# Nanobody substitutions against a DUF721 domain-containing protein

The target is a DUF721 domain-containing protein from the Parcubacteria group.

Target sequence: MFRSIQTRIIKRAQGLKSTALAQKNLDSVIRSFLAEEFGEVGQRLPFTVKLENKKLYVATQSKAAANELVLRSAKLARKMADNNFTIEAISVT

Starting nanobody, numbered sequentially along the chain: QVQLQESGGGLVQAGGSLRLSCAASGSISSFYVLTWYRQAPGKQREWVATMFSAGDTLYASSVEGRFTLSRDNAKNTVYLQMNSLKPEDTAVYYCNLHEDGKDYWGQGTQVTVSS

The two are predicted to dock like this:
Amino acid sequence: MFRSIQTRIIKRAQGLKSTALAQKNLDSVIRSFLAEEFGEVGQRLPFTVKLENKKLYVATQSKAAANELVLRSAKLARKMADNNFTIEAISVT
Amino acid sequence: QVQLQESGGGLVQAGGSLRLSCAASGSISSFYVLTWYRQAPGKQREWVATMFSAGDTLYASSVEGRFTLSRDNAKNTVYLQMNSLKPEDTAVYYCNLHEDGKDYWGQGTQVTVSS
């Protein structure tokens, strides 16, 4: 009983660390893409990203940048695949 | 290769206006980002405004409402209309074109706003 509870706590903590690392890698790939496509503007552009059910969700507070990302979505999909993320759809807001 | 030439800088009184031009020559892709930066002596280069190839624009908060980007595609030229100029707008203004991971820079044009 006691060892089983401690094992579950350790496994939960390792899963949370793994999820945080995956999110950090996802953020890094998106930042790299923005810098490649938009230059210094892309290096500074605030964004959030999540990947759920093989759908990539990217949000920026800039409608201008979001429209440009939509136009470049095929390039973004290729970037994600090159970085070992499985993507079937992209949503930009 | 892309070459950029800025023009339109000069001396103007506070409250006045100037229009800067950034003329591009050479092969330009359909996925570019054109940005105006400025740099005053002894300061870091500051982002001013960006035009995406689709025509959407972004402005730094310090210039929004006073500066307006426009373009003439027939001339491959982007304009920065600067209104209500202030002494703190004094700087060398540079245009930058970013495409395919590369940056192209003009030589800069001086804008001086007297009080």

All structures and outcomes here are computed predictions, and none has been confirmed by experiment.

## D56Q and H98Y

What is the expected binding outcome of D56Q with H98Y? Probably weaker binding than the starting design, which remains the current lead.

In the binder's CDR2, Asp56 rests against target Ala64 and hydrogen-bonds to Asn67. Gln56 touches both but loses that bond, and the backbone bond from binder Ala54 to target Glu68 also disappears. In CDR3, His98 hydrogen-bonds to the target backbone at Glu36 and Gly39. Tyr98 spreads over more surface but bonds to Ala35 in place of Gly39. Either substitution could be responsible.

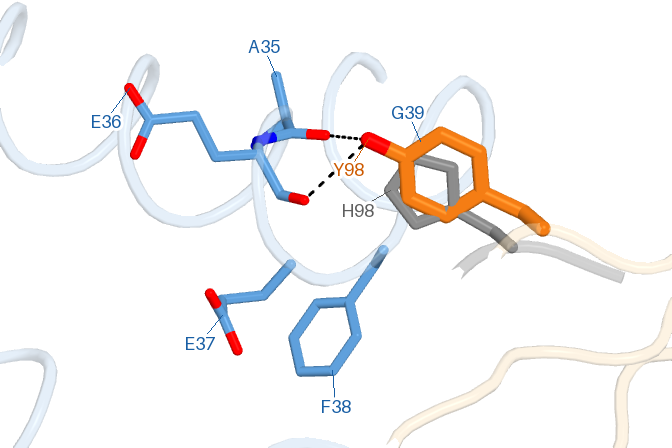
H98Y, with the old side chain in gray, the new one in orange, and target Ala35, Glu36, Glu37, Phe38 and Gly39 in blue. Each close-up shows one of several predicted models, with close polar atoms joined by dashes; only those that persist from model to model count as bonds in the text.

## S53Y and L58K

Do S53Y and L58K strengthen binding? No, predicted binding gets far weaker.

In CDR2, Ser53 grazes target Glu68 and Arg72, while Leu58 lies against target Ala64. The variant cannot be placed reliably, so its contacts are unknown. Tyrosine may crowd the target helix, or lysine's charge may suit the nonpolar alanine poorly.

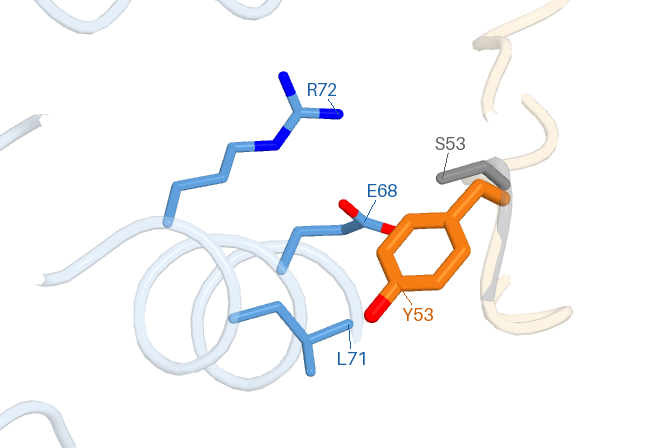
S53Y overlaid on the earlier design's pose, with target Glu68, Leu71 and Arg72.

## F52V

Would dropping F52V from the panel mean missing a better binder? No, predicted binding declines sharply.

The ring of Phe52 in CDR2 nestles among target Phe38, Ala64, Ala65 and Glu68, bridging two helical stretches. With valine, no dependable binding arrangement emerges. The short, branched side chain probably cannot span this largely nonpolar patch.

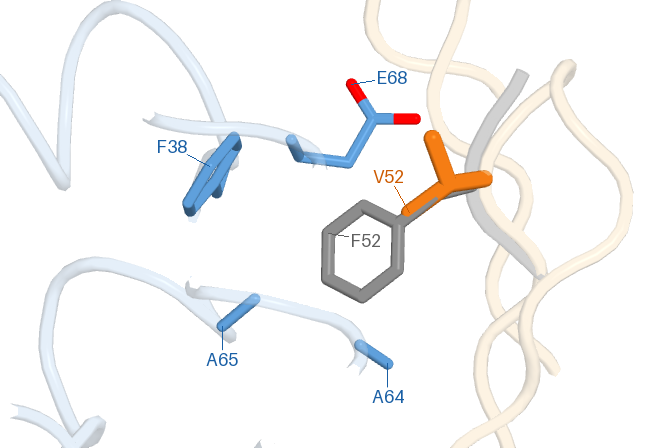
F52V overlaid on the earlier design's pose, with target Phe38, Ala64, Ala65 and Glu68.

## F52M and A54K

Where does the variant with F52M and A54K stand relative to the current lead? Far behind in predicted binding.

Methionine keeps binder position 52 hydrophobic but lacks the flat ring. Binder Ala54 bonds to target Glu68 through its backbone, so a lysine side chain there need not reach that acid. The modelled complex is too uncertain to show new contacts, and the two effects cannot be separated.

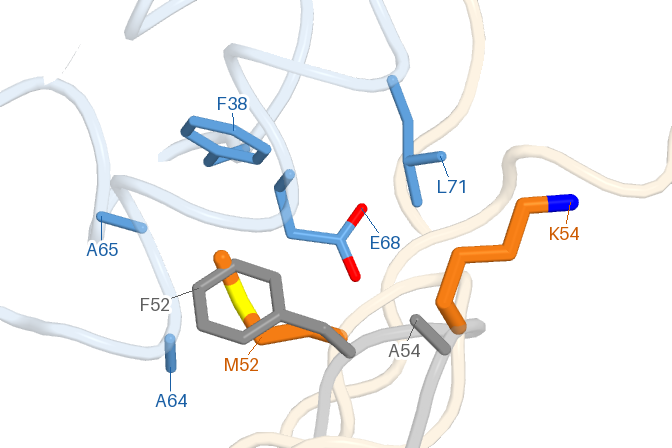
F52M and A54K with target Phe38, Ala64, Ala65, Glu68 and Leu71.

## D56N and E99Q

In what direction, if any, would D56N with E99Q move binding? Upward, the prediction says, and both substitutions are carried forward in the current lead.

Binder Asn56 stays against target Ala64 but hydrogen-bonds to Glu68 instead of Asn67, and binder Ser53 gains a bond to the same glutamate. Position 99 in CDR3 has no steady target contact before or after. Removing negative charge may ease the approach to an acidic surface, but neither substitution can take the credit alone.

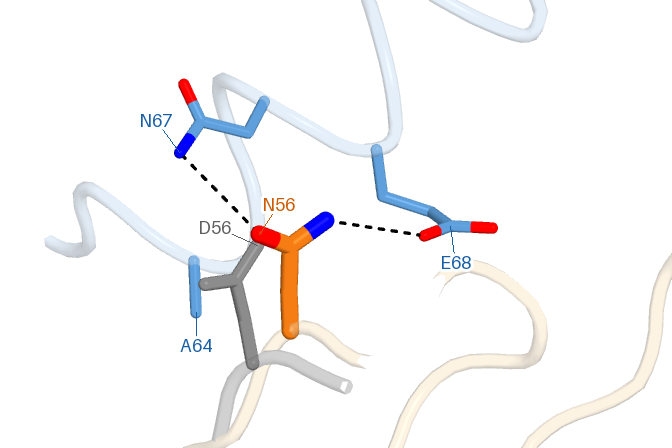
D56N with target Ala64, Asn67 and Glu68.

## H98M

What is H98M expected to do to binding? Probably diminish it greatly.

Binder His98 lies against target Phe38 and Gly39 and hydrogen-bonds to the backbone where a helix gives way to a loop. Methionine has no equivalent of the ring nitrogens that make such bonds, which may be why the variant finds no convincing placement.

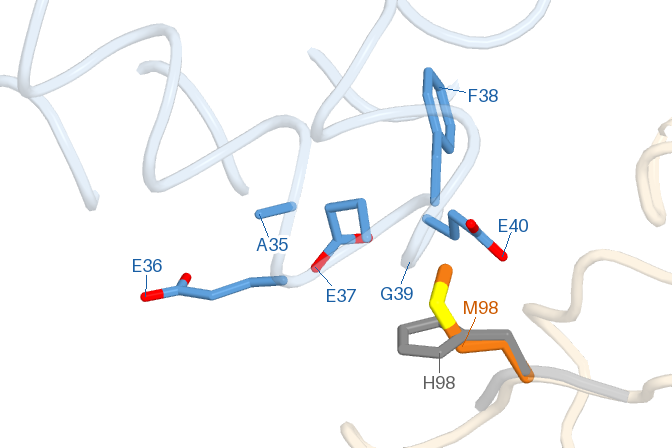
H98M overlaid on the earlier design's pose, with target Ala35, Glu36, Glu37, Phe38, Gly39 and Glu40.

## T50Y and G101Y

Do T50Y and G101Y tighten the binder's hold? No, modelled binding becomes far weaker.

Thr50 in CDR2 only brushes target Val41, as Gly101 in CDR3 does target Glu36. Light contact need not mean there is room for a large ring. Either tyrosine might crowd the interface or distort the binder, though there is no trustworthy complex to confirm this.

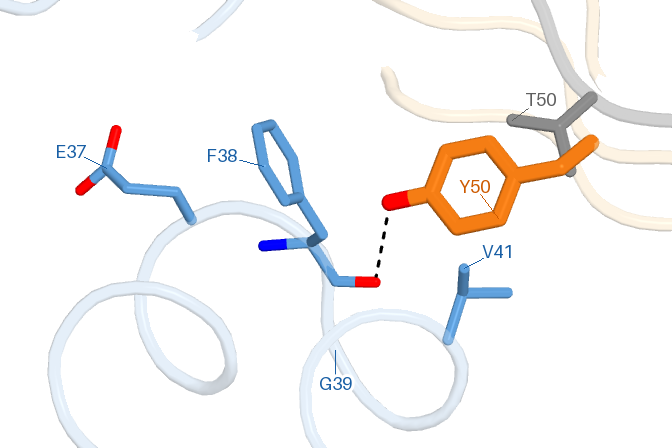
T50Y with target Glu37, Phe38, Gly39 and Val41.

## V33A

Would leaving out V33A mean missing a better binder? No, it is predicted to bind about the same, and the current lead keeps valine.

Val33 in CDR1 sits against target Phe38, which alanine hardly reaches. Binder Phe52 also loses its packing with target Ala65, and binder Ser53 its bond to target Glu68. These contacts appear dispensable in this setting.

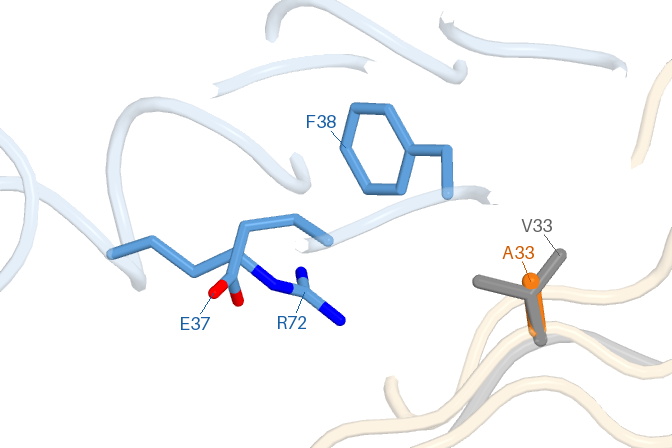
V33A with target Glu37, Phe38 and Arg72.

## T50L and L58G

Where does T50L with L58G stand against the current lead? Far behind it, by prediction.

Binder Thr50 skims target Val41, and binder Leu58 now skims target Ser62 and Ala64. Such light contacts do not explain so large a loss, and the variant's own placement is unresolved. Leucine may fit poorly at 50, or glycine may loosen CDR2.

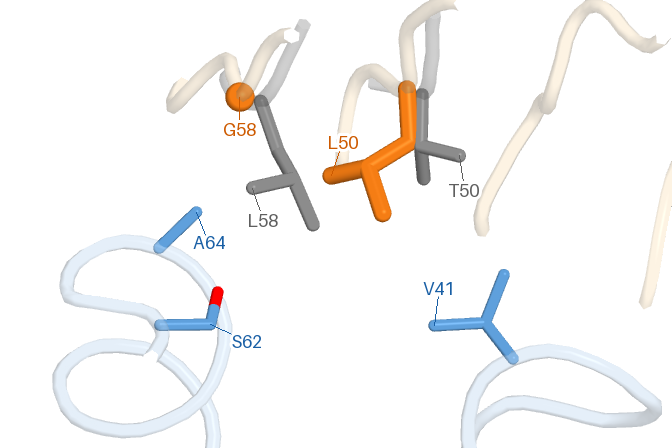
T50L and L58G with target Val41, Ser62 and Ala64.

## Y32I

Which way, if any, would Y32I move binding? Downward, according to the prediction.

Tyrosine and isoleucine at this CDR1 position both make only glancing contact with target Arg72, so the contacts leave the decline unexplained. An aromatic ring may help support the loop's shape.

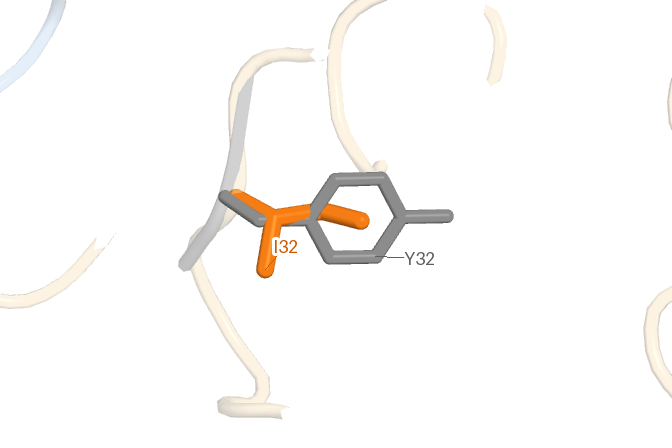
Y32I, with no target residue close enough to be drawn.

## Y32F and H98A

What binding outcome is expected from Y32F with H98A? Probably much weaker binding.

Binder Phe32 makes a backbone hydrogen bond to target Arg72. Binder Ala98, however, loses histidine's bonds to the target backbone and only grazes Glu37, Phe38 and Gly39. Given H98M, losing histidine is the likelier cause, although Y32F is not tested alone.

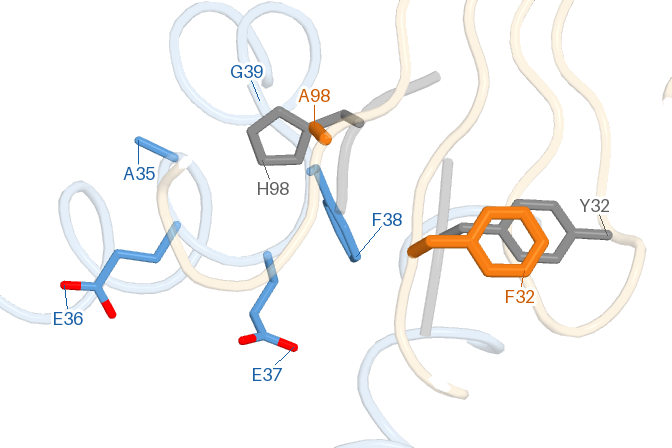
H98A and Y32F with target Ala35, Glu36, Glu37, Phe38 and Gly39.

## L58M

Does L58M strengthen binding? Yes, predicted binding improves, and L58M joins D56N and E99Q in the current lead.

Like leucine, binder Met58 lightly touches target Ser62 and Ala64, and it also just reaches target Val41. Its flexible, unbranched chain may settle better along this mostly nonpolar edge, though the contact change is too small for a firm explanation.

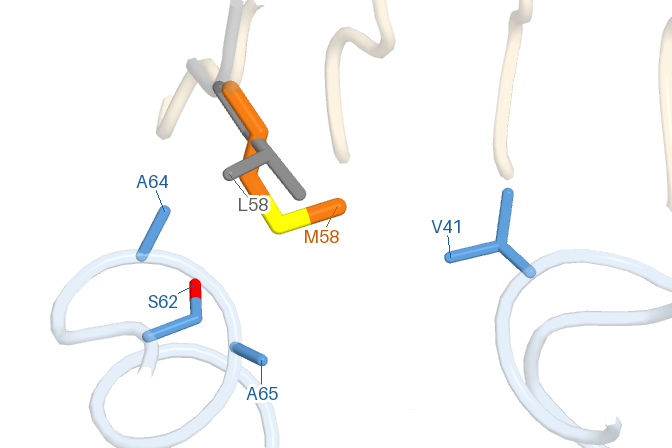
L58M with target Val41, Ser62, Ala64 and Ala65.

## H98W

Would setting H98W aside mean missing a better binder? No, computed binding falls steeply.

In the current lead, His98 hydrogen-bonds to the target backbone at Ala35, Glu36 and Gly39. Tryptophan also offers a ring NH, yet gives no reliable complex. Its larger ring system probably cannot match histidine's fit and bonding geometry.

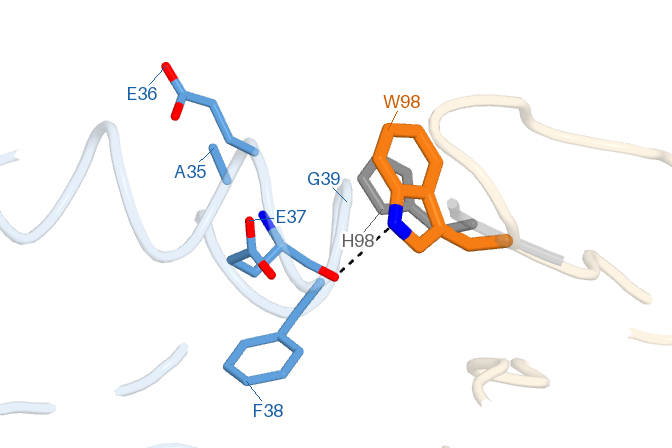
H98W with target Ala35, Glu36, Glu37, Phe38 and Gly39.

## V33G and T57V

How does the variant with V33G and T57V compare with the current lead? It falls far behind in predicted binding.

Glycine removes the binder side chain that meets target Phe38, while valine replaces binder Thr57, which scarcely touches target Ala64. The new contacts cannot be assigned with confidence. Since alanine is tolerated at 33, the cause may be glycine's flexibility, the loss of threonine's hydroxyl, or both.

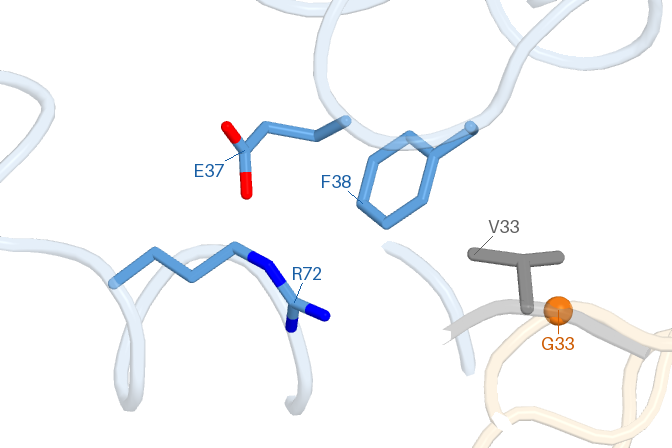
V33G with target Glu37, Phe38 and Arg72.

## G101H

In what direction, if any, would G101H shift binding? Predicted binding stays put, and the current lead keeps glycine.

Binder His101 rests against target Glu36, which glycine only brushes. The position accepts a larger side chain, but the added contact brings no evident benefit.

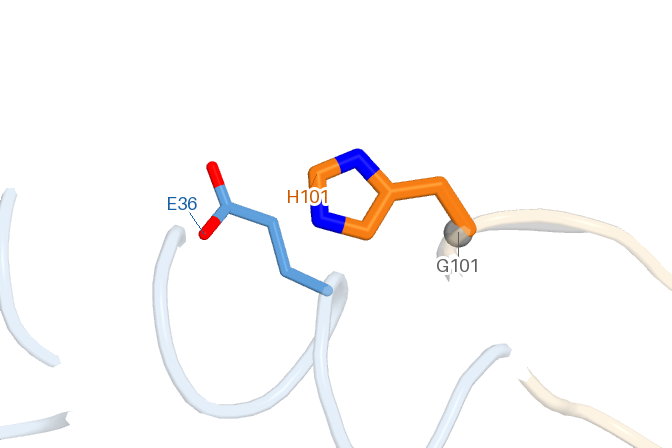
G101H with target Glu36.

## N56D

What is the expected outcome of N56D? Probably unchanged binding, so Asn56 stays.

Restoring the binder's aspartate gives up the hydrogen bond to target Glu68 and leaves it lying against target Ala64 and Asn67. That bond seems unnecessary with binder Met58 and Gln99 present, a caution against crediting the earlier gain to D56N alone.

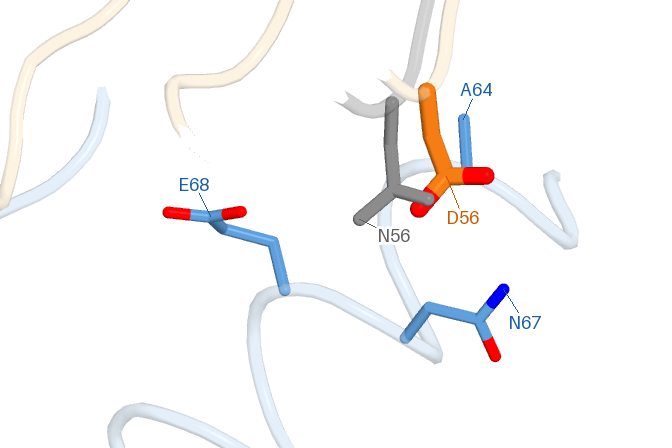
N56D with target Ala64, Asn67 and Glu68.

## N56D and H98Y

Does N56D combined with H98Y strengthen binding? No, it is predicted to get weaker.

Binder Tyr98 again covers more surface but loses the bond to target Gly39. Binder Asp56 bonds to target Asn67 while sitting near the like charge of Glu68. Elsewhere, binder Phe31 loses its packing with target Lys75, and binder Tyr32 and Ser53 lose their bonds to target Arg72 and Glu68, respectively. Because N56D alone changes little, H98Y is the likelier cause.

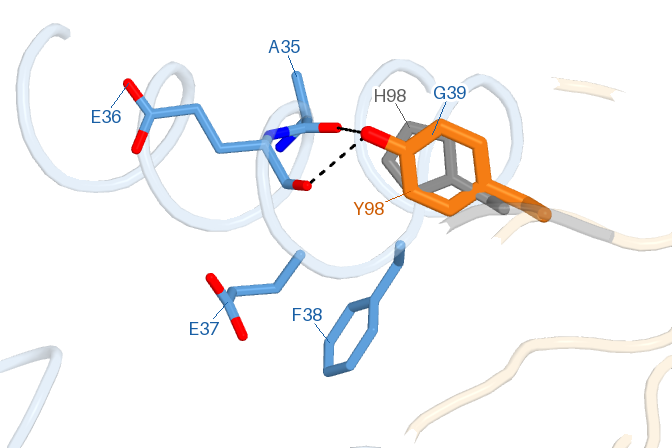
H98Y with target Ala35, Glu36, Glu37, Phe38 and Gly39.

## F52S and S53Y

Would omitting F52S with S53Y mean missing a better binder? No, expected binding drops sharply.

Serine removes the binder ring that bridges the target helices, and tyrosine replaces the binder serine bonded to target Glu68. No credible bound arrangement results. Judging from F52V, losing the ring could be enough, while the share due to S53Y is unknown.

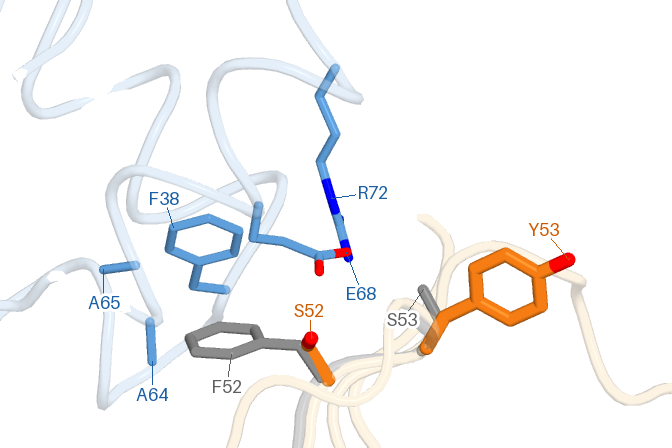
F52S and S53Y overlaid on the earlier design's pose, with target Phe38, Ala64, Ala65, Glu68 and Arg72.

## What this target wants from a binder

The best design overall carries D56N, L58M and E99Q. It is predicted to bind far better than the start, with a confidently modelled interface.

Final sequence: QVQLQESGGGLVQAGGSLRLSCAASGSISSFYVLTWYRQAPGKQREWVATMFSAGNTMYASSVEGRFTLSRDNAKNTVYLQMNSLKPEDTAVYYCNLHQDGKDYWGQGTQVTVSS

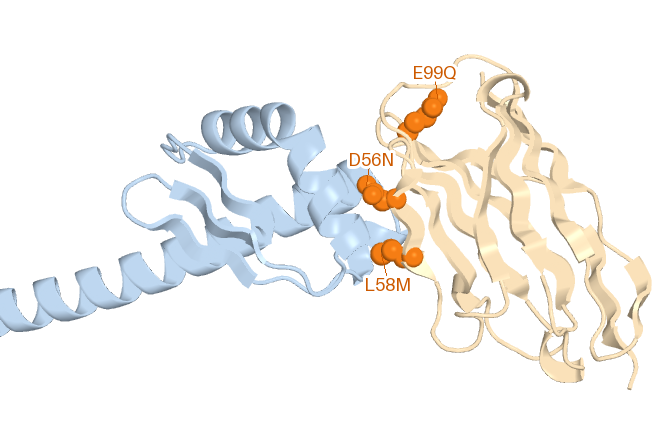
The whole final complex, with the target in pale blue, the binder in pale orange and side chains that differ from the start as orange spheres.

The predictions favor keeping two binder rings: Phe52 across target Phe38, Ala64, Ala65 and Glu68, and the compact, hydrogen-bonding His98 against the target backbone at Ala35, Glu36 and Gly39. Every variant replacing either fares worse.

Around them, binder Phe31 lies against target Arg72 and Lys75, and the backbone of binder Tyr32 bonds to that arginine. Binder Ser53 and Asn56 offer small polar partners to target Glu68, although aspartate also serves at 56. Framework Tyr37 and Arg45 hold target Glu40 by a hydrogen bond and a salt bridge, respectively, but no variant tests them.

The predictions also favor methionine at binder position 58, valine or alanine at 33, tyrosine over isoleucine at 32, and the neutral amides at 56 and 99 taken as a pair. They argue against the combinations that put tyrosine at 50, 53 or 101, or glycine at 33 or 58, though none of those substitutions is tested alone.